# Reshaping an antibody against a plasmid stabilization protein

The target is a bacterial plasmid stabilization protein. Its binding site spans strands, neighbouring helices and a loop, with hydrophobic side chains bordered by charged ones.

Target sequence: MSRVIFSPQTDEDLLEIAFYIAQDNPKAADSLLERMERICALNAASPEIGRRRRDLGPELCSFPVDRYGIFYFPTKRGIEVARVLHGARDIPSFF

Starting antibody Fv: VH: EVQLVESGGGLVQPGGSLRLSCAASGFIFRFYDMNWVRQAPGKGLEWVGFIRSELAGDTTEYSTSVKGRFTISRDNSKNTLYLQMNSLRAEDTAVYYCARGNSDDKLDFWGQGTLVTVSS VL: DIQMTQSPSSLSASVGDRVTITCRASSSIDDVHWYQQKPGKAPKLLIYDTSRLFSGVPSRFSGSGSGTDYTLTISSLQPEDFATYYCQQSDSIPYTFGQGTKLEIK

Structure prediction before any mutation:
């Protein structure tokens, strides 16, 4: 059975994203979080569907959700999510 | 920062009931499995049960020692985990911890616990 | 149910020593997790999935094993490592812990 592990940084990333969006639209924040959760589960089941990001680190993969990227490492049973970052941010500085 | 704060512990007579709460903050609560683990005074850790994440359907499982007497529930809108304990026995005396299950049940963050004493 | 048996139940060691704690499962499992508990405190996760170091845990802690036999190693014991250590399986319900290993530092 595939598994999704969230890093401590991902916990902070998701809260930051949820808070930012919920100030204007709480339902949109909840909808985005739900999609991110489902995308994580999908990538845990099939880690190869994400884009390899060798430019950011060995084994690192990404998958877009809306204007965000989910950055993760494949593991023997699924994925470990390292970060969730808005596409406009300076992505390499986080790795 | 991830924080888990248990409350609701106290002294209760055998056969009584008690409801524990665990307030969660610092993470998206509904994404995680949540566990109860207990520790009798001077003893080791005993898993009590869990409730799975929202995506996994909020399903519950229990240890044999508490099944049928204890009920785990969660309120994802309030970021709160509950343990309803019925038909309490002296052997249920323990510190009760809530613990976050990150993927299955590696219990990566724990609260400080709340003491339940079952004594006549 | 899968029973987890730790050995030793307790040990004393000096600062700088290499310490090994073992955990044996009653049937084959994929992984164990290791926890540290200091007196009066909640447990803390040290190692997950047998060998993966949890965030913020010093590199002197390491884990290994497979099947039924698993170990936690502290390569150079420090004064702050005085604690009780527990292994845990989550392969099957009910989840179970070892009985604990109390580590005392001279």

Every structure and binding effect described here is predicted by computation rather than measured. Antibody residues are marked VH or VL and numbered sequentially along each chain. Each candidate is built from the best design so far, the template, and compared with it.

## VH p.Ile28Leu/p.Tyr32Arg/p.Asn102Phe

Problem: What happens with VH p.Ile28Leu/p.Tyr32Arg/p.Asn102Phe, spanning CDR-H1 and CDR-H3?

Solution: The candidate greatly underperforms in silico. In the template, VH Ile28 rests against target Leu14, Leu15 and Leu33, VH Tyr32 meets target Phe6 and hydrogen-bonds to target Asp11, and VH Asn102 bonds to the target Phe6 backbone. The candidate cannot be placed reliably, so no single mutation can be blamed.

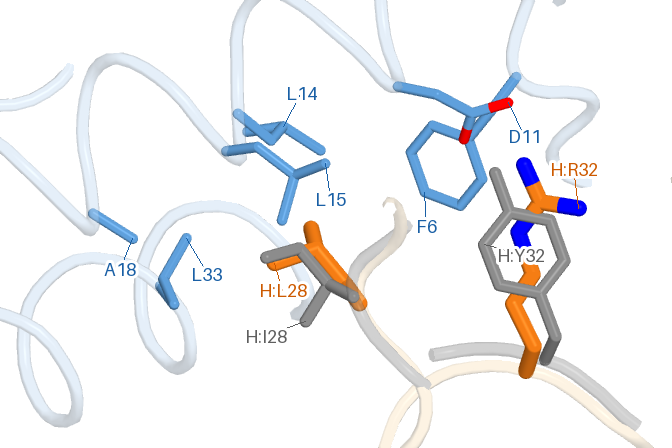
VH p.Ile28Leu/p.Tyr32Arg is overlaid on the template pose near target Phe6, Asp11 and Leu14, with old side chains gray, new ones orange and target residues blue. Here and below, any dashes link polar atoms that lie close in one sampled model; the description keeps to bonds found in a majority of the models.

## VH p.Asn102Gln

Problem: How does VH p.Asn102Gln in CDR-H3 fare?

Solution: It is predicted to boost binding and becomes the template. Like asparagine, glutamine lies against target Ile5 and hydrogen-bonds to the target Phe6 backbone. Nearby, VH Ser103 gains a hydrogen bond to the target Val4 backbone, and VH Asp104 reaches target Ile5. The extra methylene may let the loop settle better along this strand.

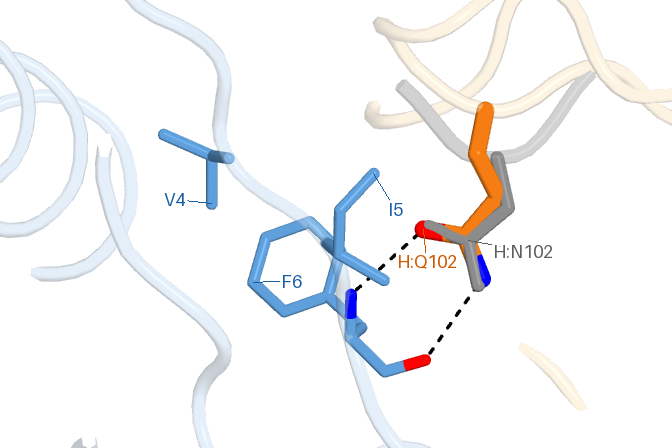
VH p.Asn102Gln is shown beside target Val4, Ile5 and Phe6.

## VH p.Tyr32Phe/p.Leu55Ala/p.Asp104Ser

Problem: What follows from VH p.Tyr32Phe/p.Leu55Ala/p.Asp104Ser, one mutation in each VH CDR?

Solution: The result is a predicted gain, and all three are carried forward. VH Phe32 keeps its ring against target Phe6 but gives up the hydrogen bond to target Asp11. VH Ala55 largely withdraws from target Glu37, and VH Ser104 loses the aspartate's contact with target Arg3 and Ile5. VH Glu54 also no longer sits close to target Glu37. Relief of that repulsion may help, though no mutation earns individual credit.

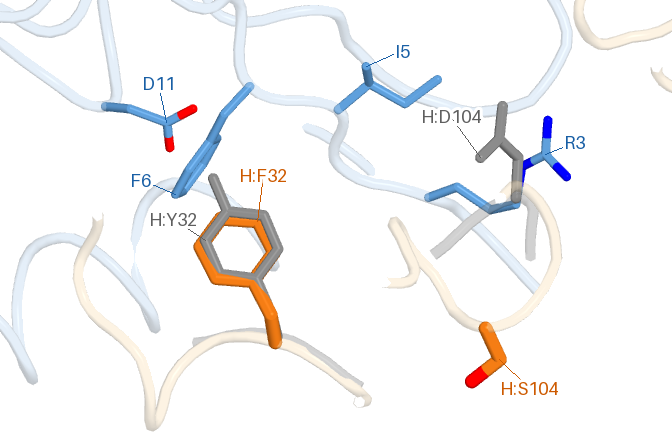
VH p.Tyr32Phe/p.Asp104Ser appears with target Arg3, Ile5, Phe6 and Asp11.

## VH p.Gly26Asn/p.Phe31Ile/p.Gln102Phe

Problem: What does VH p.Gly26Asn/p.Phe31Ile/p.Gln102Phe do in CDR-H1 and CDR-H3?

Solution: It is expected to reduce affinity sharply. In the template, VH Gly26 is peripheral, while VH Phe31 nestles among target Phe6, Leu14, Leu33 and Glu37. Isoleucine may fill that space poorly, and phenylalanine at VH 102 lacks a hydrogen-bonding amide. No trustworthy pose is available to check either idea.

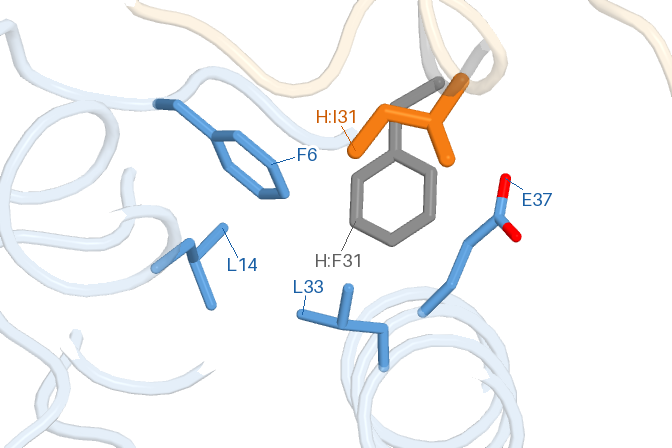
VH p.Phe31Ile is overlaid on the template pose among target Phe6, Leu14, Leu33 and Glu37.

## VL p.Asp49Leu

Problem: What is the effect of VL p.Asp49Leu in CDR-L2?

Solution: It brings a large predicted loss. The aspartate forms a salt bridge with target Arg3, whereas leucine only grazes target Ile5. Target Arg77 also switches its salt bridge from VL Asp31 to VL Asp91. The mutation seems to surrender a useful charge pair for very little hydrophobic contact.

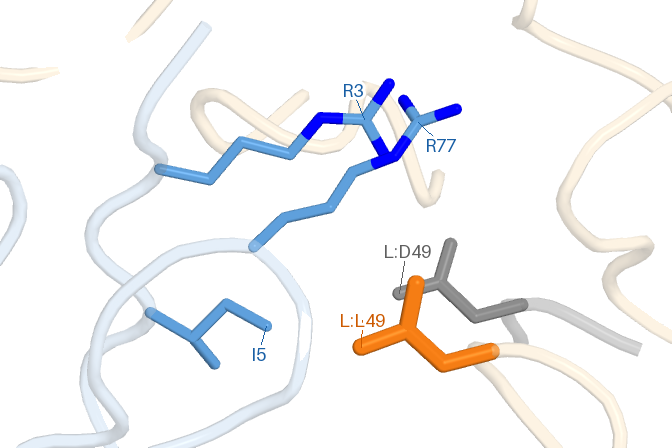
VL p.Asp49Leu is drawn with target Arg3, Ile5 and Arg77.

## VL p.Asp30Ser

Problem: How does VL p.Asp30Ser in CDR-L1 compare with the template?

Solution: Predicted binding is essentially unchanged, and the template stays. Both side chains merely brush target Arg77, which suggests that little depends on this position in this template.

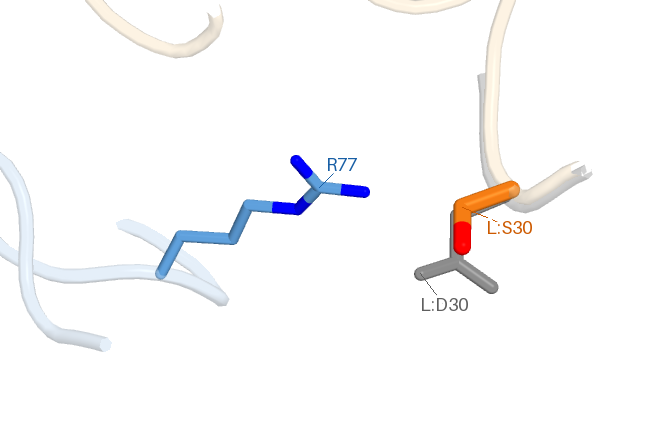
VL p.Asp30Ser appears next to target Arg77.

## VH p.Ile28Met/p.Gln102Leu and VL p.Ser55Val

Problem: What comes of pairing VH p.Ile28Met/p.Gln102Leu with VL p.Ser55Val?

Solution: The combination is predicted to diminish binding greatly, and its placement is uncertain. It changes the branched VH Ile28 at the target's leucine cluster, removes the VH Gln102 amide beside the target strand, and replaces VL Ser55, a CDR-L2 contact with target Pro8. Any of these could contribute.

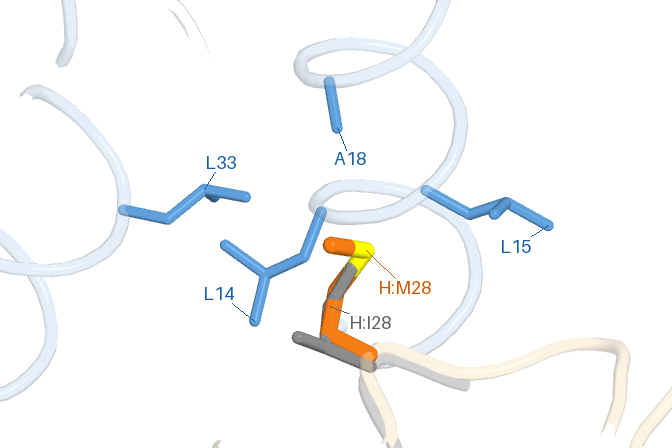
VH p.Ile28Met is shown with target Leu14, Leu15, Ala18 and Leu33.

## VH p.Phe32Leu/p.Phe109Tyr and VL p.Tyr48Lys

Problem: How does VH p.Phe32Leu/p.Phe109Tyr perform with the framework mutation VL p.Tyr48Lys?

Solution: It underperforms in silico by a wide margin. VL Lys48 forms a salt bridge with target Glu80, replacing the tyrosine's hydrogen bond there and its contact with target Ile5. VH Leu32 still meets target Phe6, and VH 109 still skims target Pro8, but VH Ile28 loses target Leu33. Poorer packing may outweigh the new charge pairing.

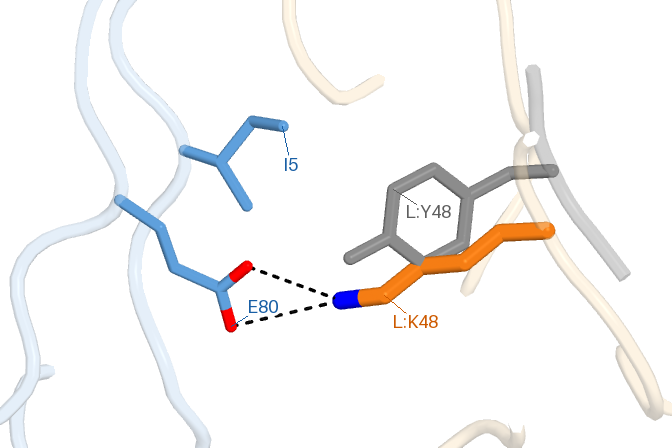
VL p.Tyr48Lys is drawn beside target Ile5 and Glu80.

## VH p.Phe31Ile and VL p.Tyr48Val/p.Arg52His

Problem: What results from VH p.Phe31Ile together with VL p.Tyr48Val/p.Arg52His?

Solution: A large predicted loss follows, with no dependable model of the complex. In the template, VL Tyr48 and VL Arg52 hold target Glu80 by a hydrogen bond and a salt bridge. Valine and a mostly neutral histidine are unlikely to reproduce these, but their effect cannot be separated from losing the VH Phe31 ring.

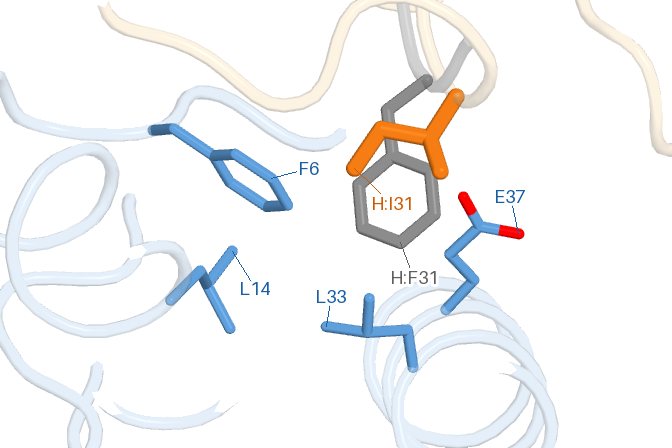
VH p.Phe31Ile appears among target Phe6, Leu14, Leu33 and Glu37.

## VH p.Ile28Gly/p.Phe31Leu/p.Ser103Tyr

Problem: How does the design respond to VH p.Ile28Gly/p.Phe31Leu/p.Ser103Tyr?

Solution: This set is expected to reduce affinity severely. Its contacts are unresolved, so the reasons are guesses. Glycine and leucine take hydrophobic bulk away from the target helices, while tyrosine may crowd the spot where VH Ser103 touches target Arg3 and bonds to the target Val4 backbone.

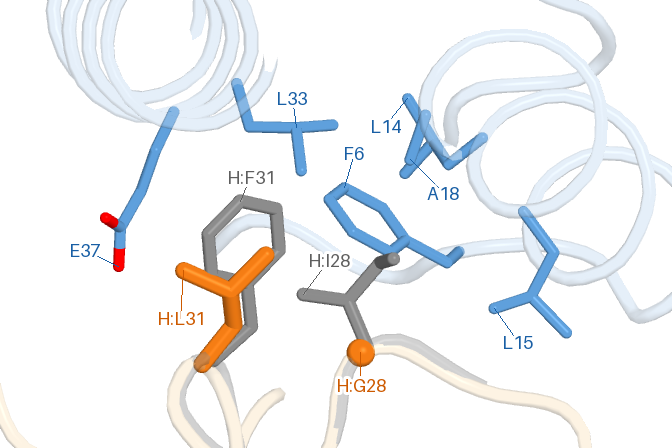
VH p.Ile28Gly/p.Phe31Leu is overlaid on the template pose near target Phe6, Leu14, Leu15 and Leu33.

## VH p.Phe32Lys

Problem: What does VH p.Phe32Lys do in CDR-H1?

Solution: It is predicted to diminish binding steeply. Lysine gains a salt bridge with target Asp11 but abandons target Phe6, and VH Ile28 slips off target Leu33. Aromatic packing appears to be worth more here than a charge pair, perhaps because it also steadies the loop.

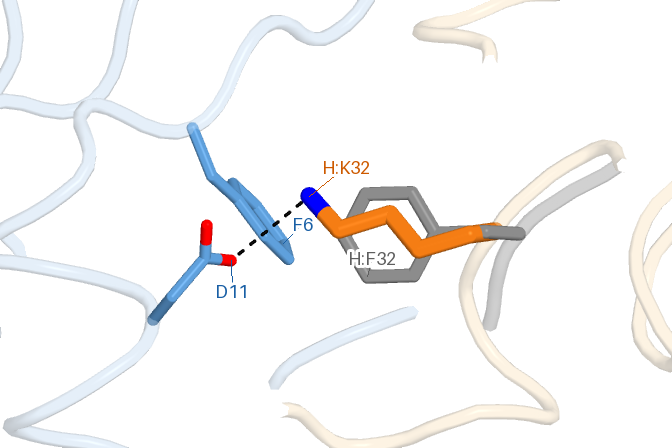
VH p.Phe32Lys is shown with target Phe6 and Asp11.

## VH p.Arg30Ser

Problem: How does VH p.Arg30Ser in CDR-H1 fare?

Solution: The candidate strongly underperforms in silico. Arginine forms a salt bridge with target Asp30, while the short, neutral serine only grazes target Glu37. VH Asp105 picks up contacts with target Arg3 and Arg77, without rescuing the design. Losing a positive charge near this acidic helix is a plausible cause.

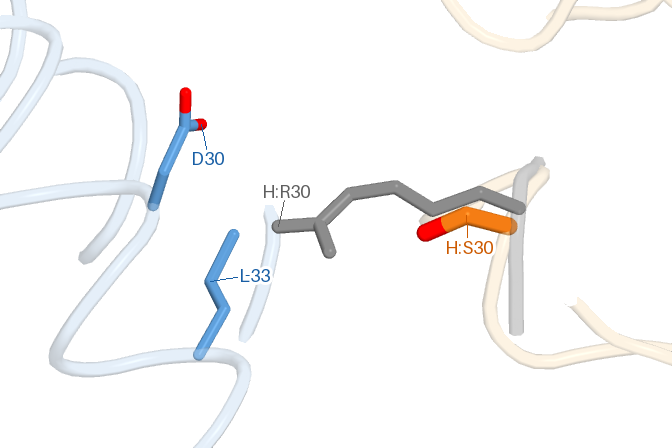
VH p.Arg30Ser is drawn near target Asp30 and Leu33.

## VH p.Phe32Asn/p.Ala55Leu/p.Gln102Asn

Problem: What happens with VH p.Phe32Asn/p.Ala55Leu/p.Gln102Asn, across the VH CDRs?

Solution: The predicted loss is large. VH Asn32 scarcely reaches target Phe6. VH Leu55 again contacts target Glu37 and Arg38, and VH Glu54 returns close to the like-charged target Glu37. VH Asn102 keeps the hydrogen bond to the target backbone but undoes an earlier predicted gain. All three mutations may share responsibility.

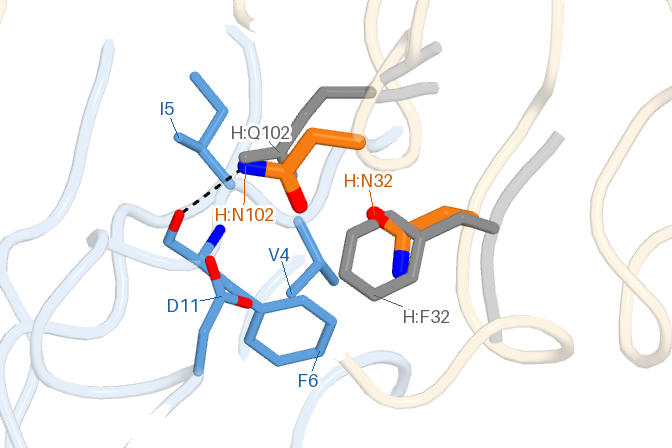
VH p.Phe32Asn/p.Gln102Asn appears with target Val4, Ile5, Phe6 and Asp11.

## VH p.Ile28Leu/p.Phe31Leu/p.Asp105Asn

Problem: What is the effect of VH p.Ile28Leu/p.Phe31Leu/p.Asp105Asn?

Solution: It is expected to reduce affinity greatly, and no convincing pose emerges. VH Asp105 in CDR-H3 has no lasting target contact in the template, so suspicion falls on the CDR-H1 pair. Leucine is still hydrophobic, hinting that shape also matters around target Leu14 and Leu33.

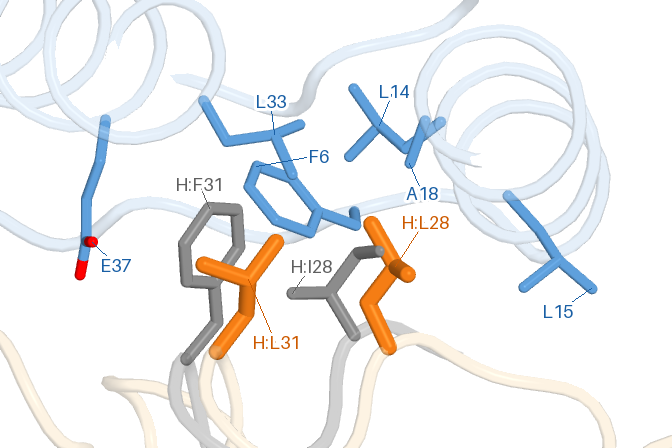
VH p.Ile28Leu/p.Phe31Leu is shown among target Phe6, Leu14, Leu15 and Leu33.

## VH p.Phe32Tyr/p.Asp105Asn and VL p.Asp30Glu

Problem: How does VH p.Phe32Tyr/p.Asp105Asn perform alongside VL p.Asp30Glu?

Solution: It underperforms in silico. VH Tyr32 keeps target Phe6 and restores the hydrogen bond to target Asp11, VL Glu30 forms a salt bridge with target Arg77, and VH 105 remains without a stable partner. These favorable-looking contacts do not explain the result.

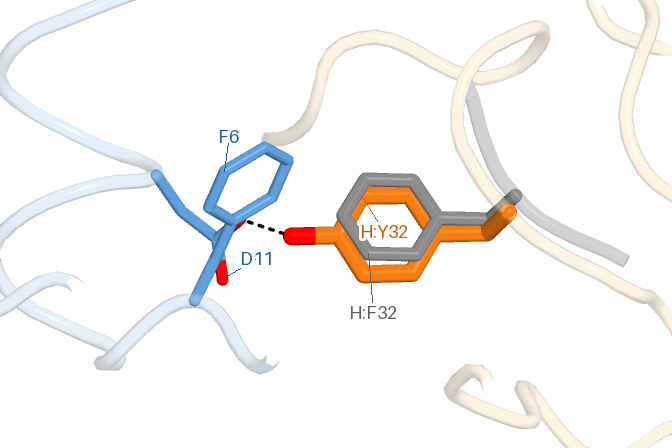
VH p.Phe32Tyr is drawn beside target Phe6 and Asp11.

## VH p.Ile28Pro

Problem: What follows from VH p.Ile28Pro in CDR-H1?

Solution: This mutation alone causes a large predicted loss and leaves the binding geometry uncertain. Proline probably cannot span target Leu14, Leu15 and Leu33 as isoleucine does, and its constrained backbone may also distort the loop.

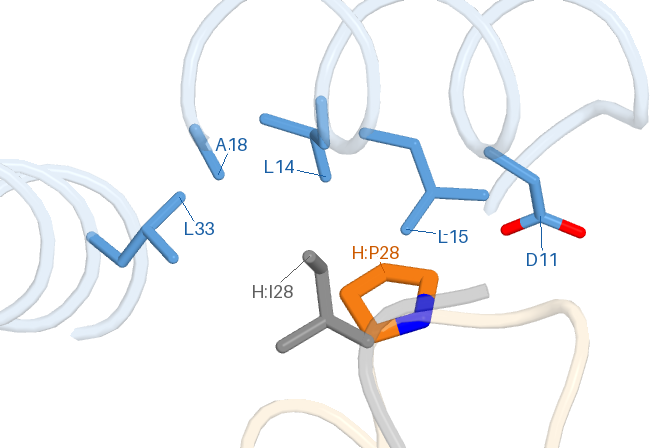
VH p.Ile28Pro appears with target Asp11, Leu14, Leu15 and Leu33.

## VH p.Phe32His/p.Ala55Leu/p.Asp105Gly

Problem: What comes of VH p.Phe32His/p.Ala55Leu/p.Asp105Gly?

Solution: The set is predicted to diminish binding sharply. VH His32 still lies against target Phe6, VH Leu55 meets target Glu37, and VH Gly105, like the aspartate, has no steady partner. The contacts offer no clear cause, although a more polar ring or a floppier CDR-H3 could contribute.

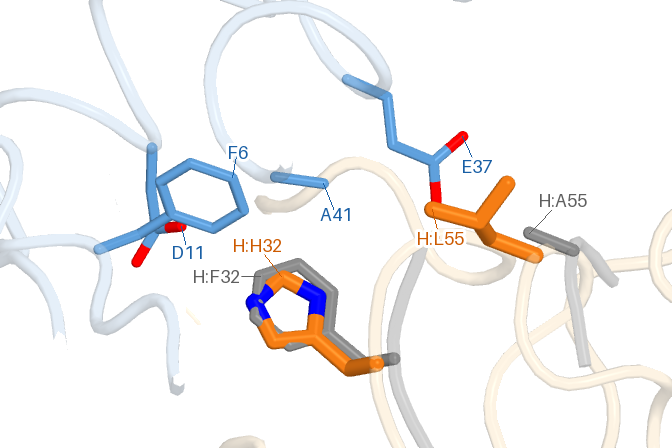
VH p.Phe32His/p.Ala55Leu is shown with target Phe6, Asp11, Glu37 and Ala41.

## VH p.Lys106His

Problem: How does VH p.Lys106His in CDR-H3 compare with the template?

Solution: It is expected to enhance affinity and is kept. Histidine preserves the lysine's contact with target Ile5, while VH Phe109 and VL Phe54 close in on target Pro8. That packing, and less positive charge near target Arg3, may explain the gain. The salt bridge from VH Arg30 to target Asp30 disappears, so that bridge alone is unlikely to account for the earlier loss with VH p.Arg30Ser.

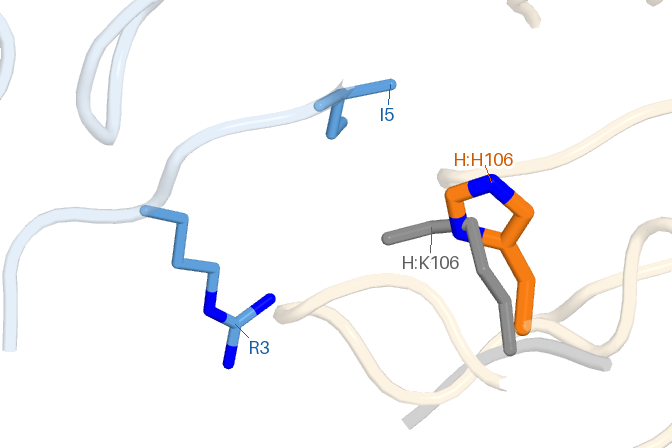
VH p.Lys106His is drawn beside target Arg3 and Ile5.

## The resulting design

The best design overall carries VH p.Tyr32Phe/p.Leu55Ala/p.Asn102Gln/p.Asp104Ser/p.Lys106His, with VL unchanged. It far outperforms the starting antibody in silico, and its interface is modelled with confidence.

Final sequence: VH: EVQLVESGGGLVQPGGSLRLSCAASGFIFRFFDMNWVRQAPGKGLEWVGFIRSEAAGDTTEYSTSVKGRFTISRDNSKNTLYLQMNSLRAEDTAVYYCARGQSSDHLDFWGQGTLVTVSS VL: DIQMTQSPSSLSASVGDRVTITCRASSSIDDVHWYQQKPGKAPKLLIYDTSRLFSGVPSRFSGSGSGTDYTLTISSLQPEDFATYYCQQSDSIPYTFGQGTKLEIK

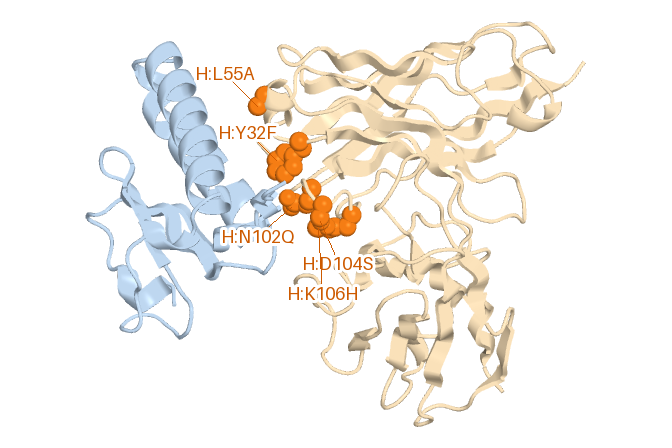
The whole final complex shows the target in pale blue and the antibody in pale orange, with side chains that differ from the start as orange spheres.

## What this target wants from a binder

The predictions favor a hydrophobic CDR-H1 face, with VH Ile28 on the target's leucine cluster and phenylalanines at VH 31 and 32 around target Phe6. The case for VH Phe31 rests on its contacts and on combined mutations. Along the target strand, they favor VH Gln102 and VH Ser103 for hydrogen bonds to the backbone, histidine over lysine at VH 106, and aromatic rings beside target Pro8.

Around this core, the modelled partners are complementary: VH Arg100 with target Asp11, VL Asp30 and Asp31 with the target's basic Lys76–Arg77 loop, and VL Tyr48 and Arg52 with target Glu80. The predictions also favor keeping VH Arg30 and VL Asp49, although neither shows a steady contact in the final model.

They disfavor proline at VH 28, lysine at VH 32 and, more tentatively, hydrophobic replacements for VH Gln102 or an acid close to target Glu37. In these candidates, a new salt bridge is not predicted to make up for lost aromatic packing.